Q: The target is a NusG-like N-terminal domain-containing protein from Bacteroidota: MSKSDSRYWTAFYTKPRNEKKVAERLSEQGFDIYCPTRTVIKQWSDRKKKVKEPVFNSYIFANVDELERQEILRDQGVASSVFWLKKPVVIRSYEIEAIREFLEDYPEAKAENINLKYGQELEISDGPLRGERGELIKRKGNRVILNILSLNYSLQAEISVLKVQEI

The starting binder is a 121-residue nanobody, numbered sequentially along its chain: EVQLVESGGGVVQPGRSLRLSCAASGFAFSSKDMHWVRQAPGKGLEWIGNIEPDGTTNFNPSLKSLVTISRDDSTNTLYLQMNSLRAEDTAIYYCARILRIPSLGFYISIWGKGTLVTVSS

Predicted starting complex, target first:
């Protein structure tokens, strides 16, 4: 058992246009907060100006235990936790690090709510890939096509719907 | 400064083929996954496919028989070949760098302004 077993990355909704303010305030209070920003170059009549904007509108991320999560909710700029299946969402640490690295390389990148065919994360419950997680790409009758997450999205698998479950 | 510039769009008749290009600069193109995405009028963004640094391609299953993706690392250029074009293939086509965040259902991307393809008789 490690000391970090009770801590996890999660997300909070903030009031609109409060993402950076809330992140700064909570960081000053000692919370481990991440508000990813992007650089936008704005053209004014006679010059260009660099502006930092939140990558995820109305989101901040925090590495917390349950007590810290409840304390963050007391901040007046924090609207709620982000929930998945009635629990605070769990963001994998490698996803947070991937965001940091991507924005270091591409400071103008945008977060998009893209209607890609990548769908809900499912766990394979039977067969040789039992225990693996995949993102639903497509449903074809009683079969699903998954992009296997542990293989860095490079492998798709076609699995019977009877052999997957929601997680 | 990272730049992705799509070209090759235009008006094309149904049933014809079209090849789109994406010129990349400002990053190590040869070591990165590259993606094609499109947006039809009034619709959300639709993923077409990607190509990995080693040449491995993955496609949206509904488009797999209609498209091919290739890359030329010596010219930092990404290609999309589309065949047997239909009216529903009318869209703005973008090349992109995409990071997926499955836990949140978001993508972080950088992409160009796109190139318009209109399939019309």
């Amino acid at each position: 058992m490690s000391k970090s077993d009770s801590r996890y990355w999660t997300a909070f909704y903030t009031k609109p246009r409060n993402e950076k303010k809330v992140a700064e305030r909570l960081s000053e209070q000692g919370f481990d907060i991440y508000c990813p920003t992007r650089t936008v170059i704005k053209q004014w009549s006679d010059r260009k100006k660099k502006v930092k904007e939140p990558v995820f509108n109305s989101y901040i991320f925090a590495n917390v235990d349950e007590l810290e999560r409840q304390e963050i909710l007391r901040d007046q700029g924090v609207a709620s936790s982000v929930f998945w299946l009635k629990k605070p969402v769990v963001i994998r640490s490698y996803e947070i690090e991937a965001i940091r690295e991507f924005l270091e390389d591409y400071p103008e990148a945008k977060a998009e709510n893209i209607n890609l065919k990548y769908g809900q994360e499912l766990e394979i419950s039977d067969g040789p890939l039992r225990g693996e997680r995949g993102e639903l790409i497509k449903r074809k009758g009683n079969r699903v096509i998954l992009n296997i997450l542990s293989l860095n999205y490079s492998l798709q698998a076609e699995i019977s719907v009877l052999k997957v479950q929601e997680i | 400064e990272v730049q992705l510039v799509e070209s090759g769009g235009g008006v094309v008749q149904p049933g014809r083929s079209l090849r789109l290009s994406c010129a990349a600069s400002g990053f190590a193109f040869s070591s990165k996954d590259m993606h094609w995405v499109r947006q039809a009028p009034g619709k959300g963004l639709e993923w077409i496919g990607n190509i990995e640094p080693d040449g491995t391609t993955n496609f949206n299953p509904s488009l797999k028989s209609l498209v091919t993706i290739s890359r030329d690392d010596s010219t930092n250029t990404l290609y999309l070949q589309m065949n047997s074009l239909r009216a529903e293939d009318t869209a703005i086509y973008y090349c992109a760098r995409i990071l997926r965040i499955p836990s949140l259902g978001f993508y972080i991307s950088i992409w160009g302004k796109g190139t318009l393809v209109t399939v019309s008789s």

Where do they meet?

A: Mostly along the binder's CDR3 loop. It covers a hydrophobic patch that includes target F56, Y59, F61, I99 and F102, and pairs with the target backbone around E112. All structures and changes in binding described here are predictions, not measurements. Each variant is compared with the working design, the best so far.

Q: The first trial is R100M in CDR3, where arginine rests against target Y118. Is this variant predicted to be the better binder?

A: Yes, predicted better, and it becomes the working design. The binder shifts, methionine meets target I114, and binder G105 gains a backbone hydrogen bond to that residue. An uncharged side chain probably suits this hydrophobic neighbour.

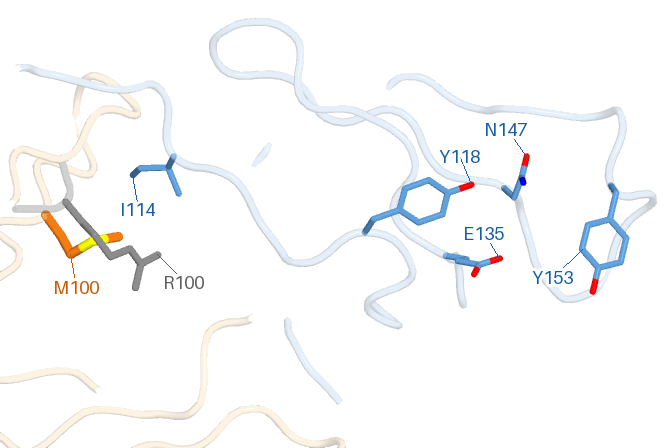
R100M, with the old side chain gray, the new one orange, and target residues including I114 and Y118 blue. Here and below, any dashes link polar atoms that lie close in one sampled model; some don't hold up in repeat predictions, and the text doesn't count them.

Q: Binder F106, also in CDR3, contacts target F56, Y59, E112 and N113. Can F106S be regarded as beneficial?

A: No, it is predicted to be detrimental. The variant cannot be placed reliably; serine presumably leaves the target's aromatic rings without a packing partner.

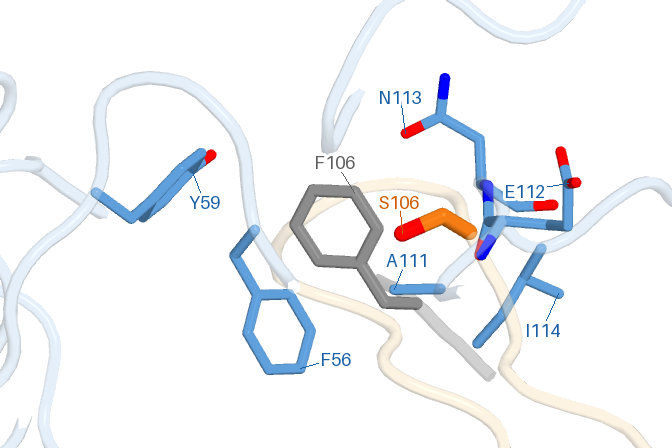
F106S laid onto the earlier pose, beside target F56, Y59 and N113.

Q: Next door, binder Y107 pairs with the backbone of target E112 and lies along E112, N113 and I114. Might Y107W bind more poorly?

A: Yes, poorer binding is expected. Tryptophan keeps the backbone bond but packs only against target I114, which binder M100 loses as the pose shifts. The larger ring may displace the methionine.

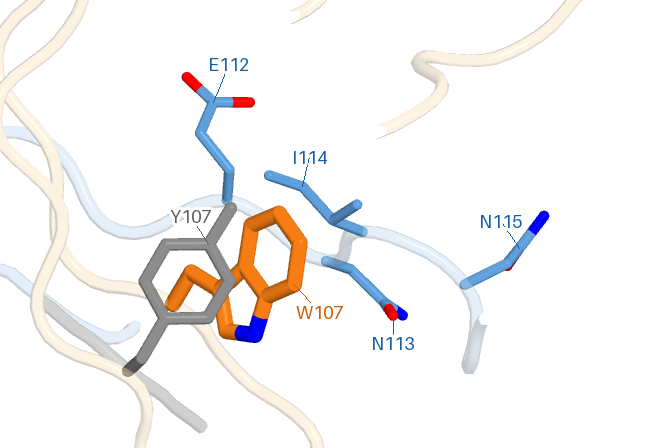
Y107W with target E112, N113 and I114.

Q: In CDR3, I108 sits among target F56, I99, F102, A109 and A111. Does I108S compromise recognition?

A: Yes, predicted recognition suffers, and no dependable pose emerges. Serine is probably too small and polar for this hydrophobic pocket.

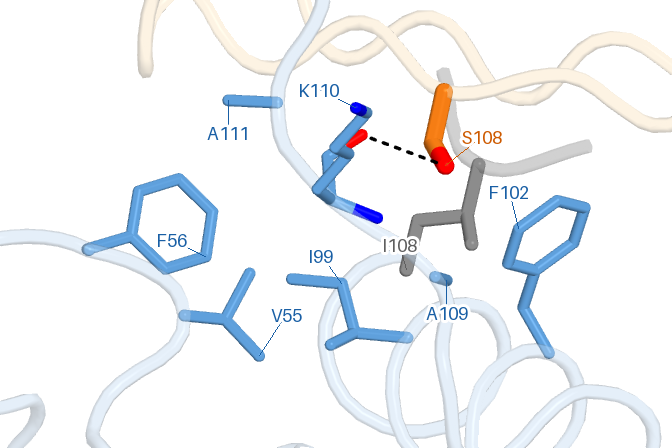
I108S with target F56, I99 and F102.

Q: F106H replaces the binder's phenyl ring against target F56, Y59, E112 and N113. Does that strengthen or weaken binding?

A: It is predicted to weaken it. Histidine keeps those neighbours and adds a hydrogen bond to target N113, so contacts alone don't explain the result. Burying a more polar ring may cost more than the bond repays.

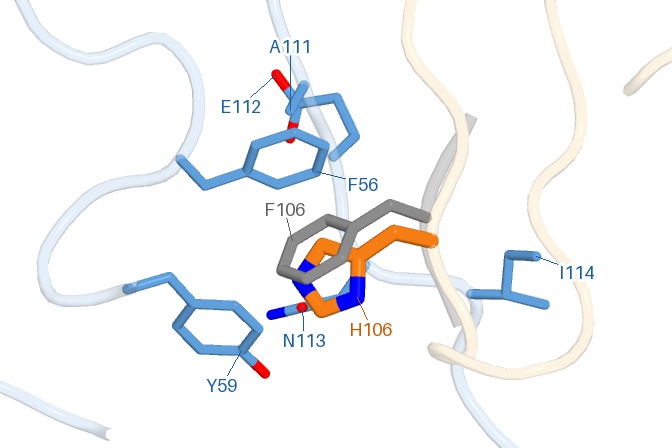
F106H with target F56, Y59 and N113.

Q: Is I108Y, replacing the isoleucine beside target F56, I99 and F102, the better binder?

A: No, it is predicted to be far worse, and its placement is uncertain. Tyrosine may be too bulky to sit there without disturbing the loop.

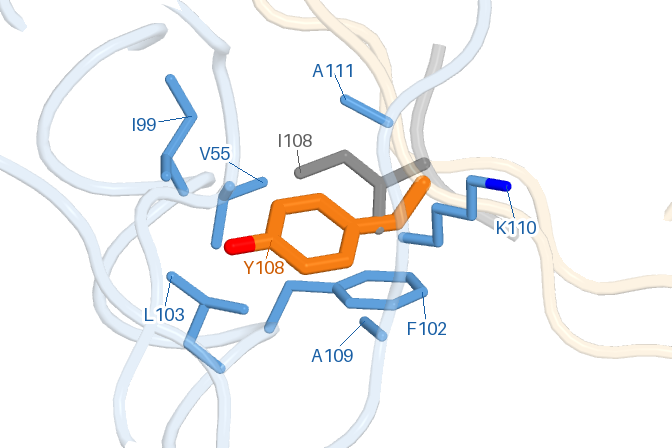
I108Y laid onto the earlier pose, near target I99, F102 and A111.

Q: At the end of CDR3, I110 touches target Y106. Is I110Y beneficial?

A: No, it is computed to be inconsequential and is not kept. Tyrosine touches the same residue, suggesting room for a ring but little to gain from one.

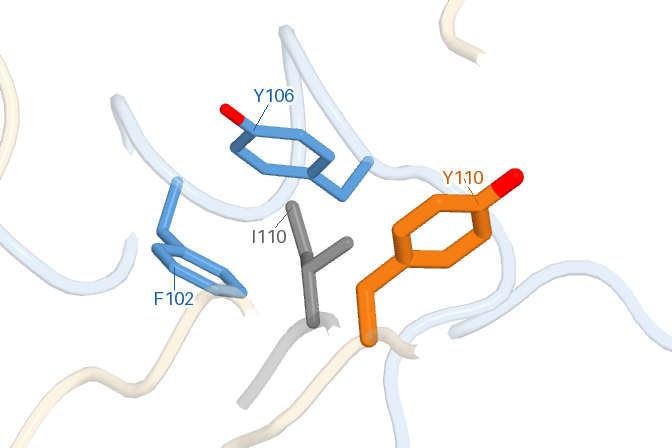
I110Y with target F102 and Y106.

Q: S103 in CDR3 touches target I91 and hydrogen-bonds to target E95 and the V90 backbone. Might S103I bind more poorly?

A: No; it is expected to bind better, making the working design R100M+S103I. The pose shifts, and isoleucine settles against target W84 and V89. This hydrophobic packing apparently outweighs the lost hydrogen bonds.

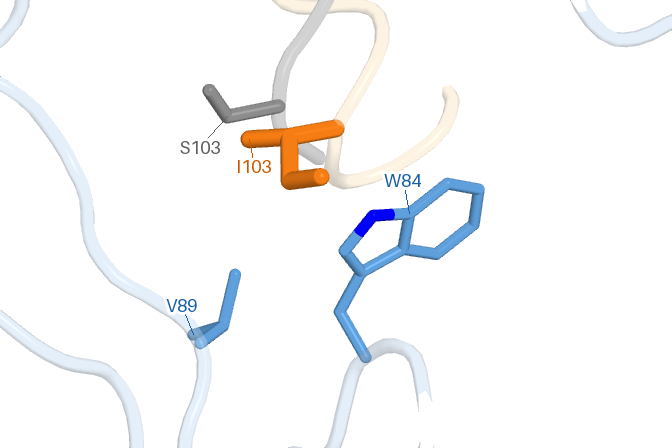
S103I with target W84 and V89, the old binder laid onto the new pose.

Q: The adjacent binder residue, L104, leans on target F61. Does L104W compromise recognition?

A: Yes, predicted recognition is severely compromised. There is no trustworthy pose to interpret, but tryptophan may overfill a space that suits leucine.

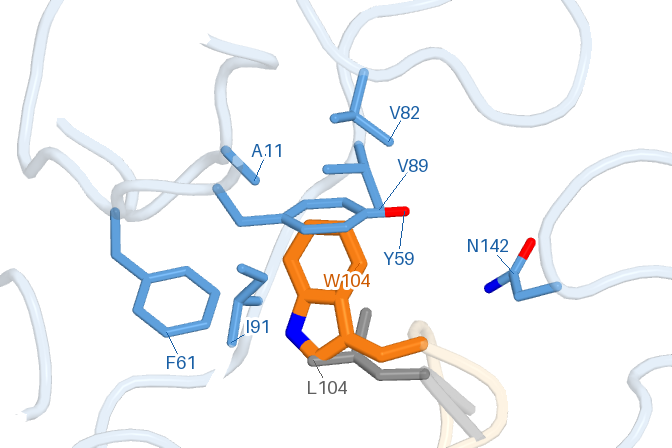
L104W with target Y59, F61 and I91.

Q: Binder F106 now contacts target F56, Y59 and N113. Does F106L strengthen or weaken binding?

A: It is predicted to weaken it. Leucine reaches the target's rings but not N113, and binder G105 loses its backbone bond to target I114. Together with serine and histidine, this suggests that the position needs both a flat ring and hydrophobicity.

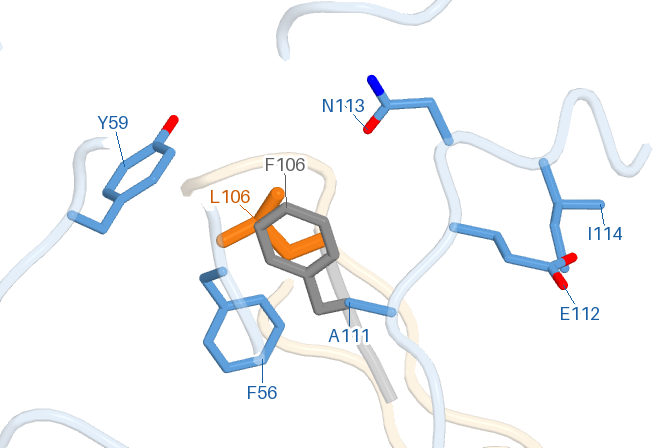
F106L with target F56, Y59 and N113.

Q: Binder I108 currently touches target F56, I99, F102 and A109. Is I108L the better binder?

A: Yes, predicted better, so the working design becomes R100M+S103I+I108L. In a shifted pose, leucine lies against target F102 and A111. These contacts don't obviously explain the gain; different branching at the same size may fit more comfortably.

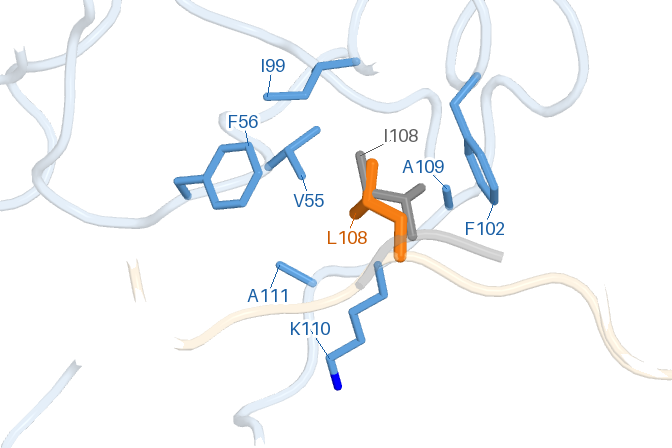
I108L with target F56, F102 and A111.

Q: Over in CDR1, F27 rests on target D105. Can F27K be regarded as beneficial?

A: No, it is predicted to be strongly detrimental. Despite the opposite charges, lysine only grazes target D105. The binder moves, and its R97 loses a salt bridge to that aspartate. The phenylalanine may help hold this edge in position.

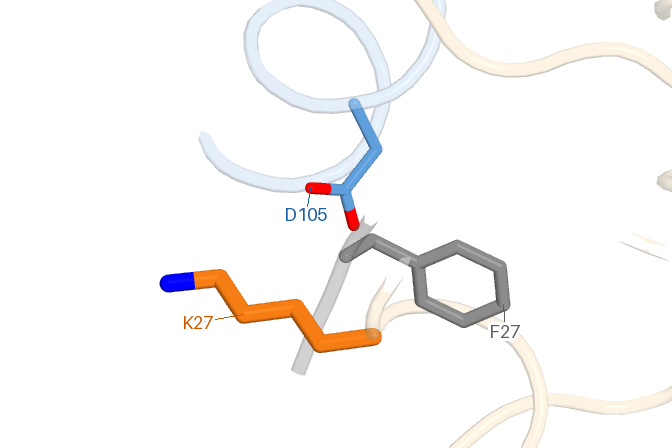
F27K with target D105.

Q: S109 in CDR3 only brushes target F102 and Y106. Might S109T bind more poorly?

A: Yes, poorer binding is expected. Threonine meets target I114 as the binder repositions. New contacts form elsewhere, but binder G105 loses its backbone bond and binder L104 leaves target I91. The added branch may disturb how the loop sits.

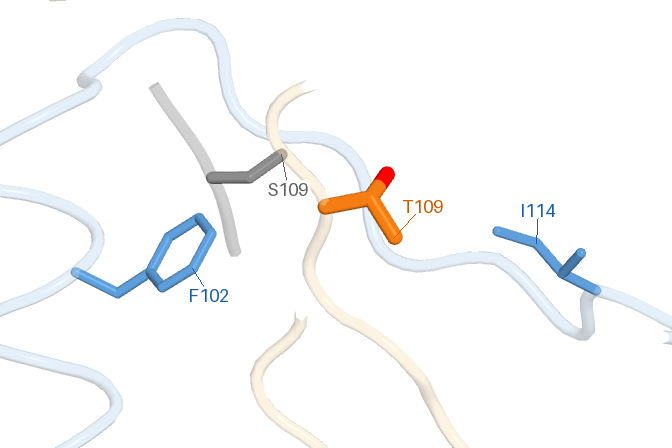
S109T with target F102 and I114.

Q: P102 in CDR3 makes only glancing contact with target E95, I114 and V161. Does P102L compromise recognition?

A: No, predicted recognition is essentially unaffected, and proline stays. Leucine reaches target L155 in a shifted pose, apparently with no net benefit.

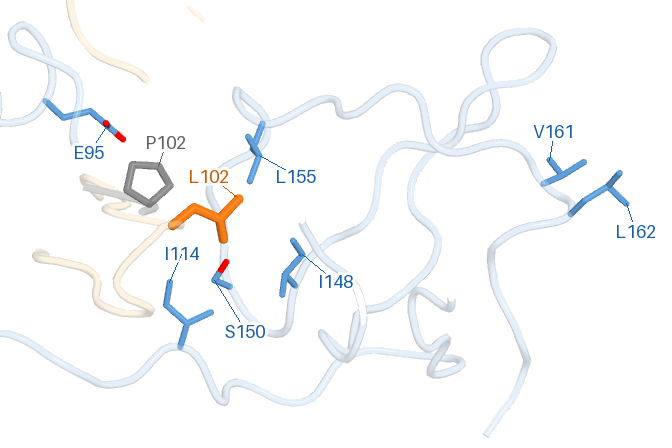
P102L with target E95, I114, L155 and V161.

Q: S109Y replaces the binder serine that skims target F102 and Y106. Does it strengthen or weaken binding?

A: It is predicted to weaken it greatly. Tyrosine contacts target K110 and E112 and bonds to K110 through the backbone. However, the pose changes, breaking the salt bridge from binder R97 to target D105 and parting binder I110 from target F102. As with threonine, extra bulk seems to unseat the loop.

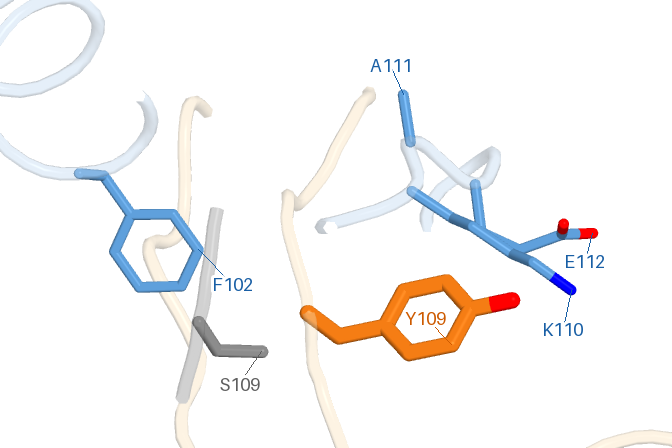
S109Y with target F102, K110 and E112.

Q: Binder L108 lies against target F102 and A111. Is L108Y the better binder?

A: No, it is predicted to be far worse. Tyrosine touches more of the target, including V55, F56, I99 and L103, but the binder shifts: its L99 leaves target I99, and its I101 leaves target F56. The ring probably fits at its neighbours' expense.

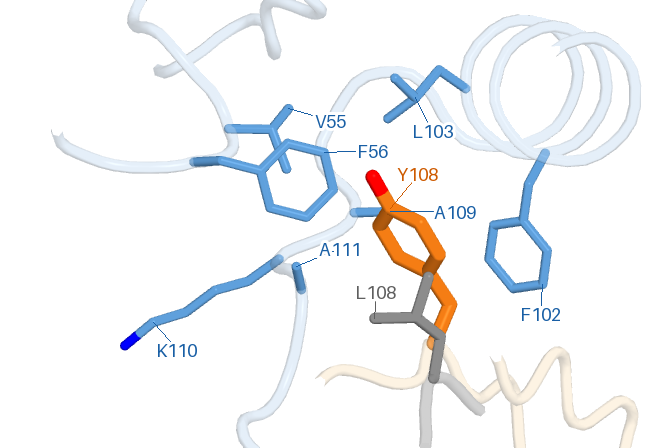
L108Y with target V55, F56 and F102, the old binder laid onto the new pose.

Q: Which design ranks best overall?

A: The one with the substitutions R100M+S103I+I108L. It is predicted to bind far better than the start, with moderate confidence in the modelled interface. Its sequence is: EVQLVESGGGVVQPGRSLRLSCAASGFAFSSKDMHWVRQAPGKGLEWIGNIEPDGTTNFNPSLKSLVTISRDDSTNTLYLQMNSLRAEDTAIYYCARILMIPILGFYLSIWGKGTLVTVSS

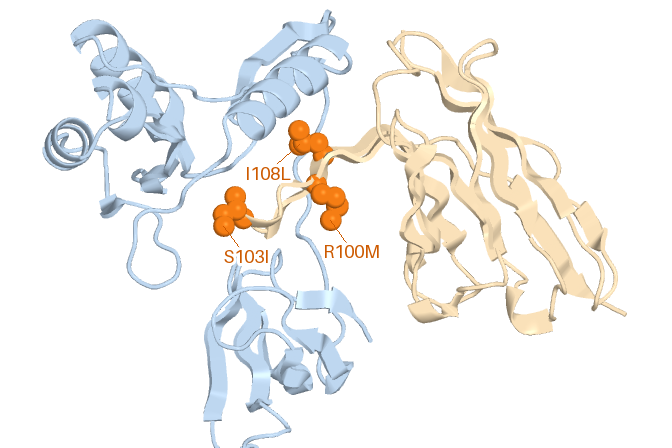
The final complex, with the target pale blue, the binder pale orange, and the R100M+S103I+I108L side chains as orange spheres.

Q: What does this target want from a binder?

A: The predictions favor a hydrophobic CDR3 with closely matched shapes. Binder L99, I101 and L108 cover the patch around target F56, I99 and F102. Binder F106 meets target F56 and Y59, binder L104 meets target F61 and I91, and binder I103 meets target V89. Methionine is preferred to arginine at binder position 100, although it is not a main contact in the final pose.

Polar contacts border this core. Binder G105 and Y107 pair with the target backbone, while binder R97 and K32 form salt bridges with target D105 and E101, respectively.

In the binder, the predictions favor keeping phenylalanine at 27 and 106, leucine at 104 and 108, and a small serine at 109. They argue against tryptophan at 104 or 107, serine or tyrosine at 108, and bulk that gains contacts of its own by unseating the rest of the loop.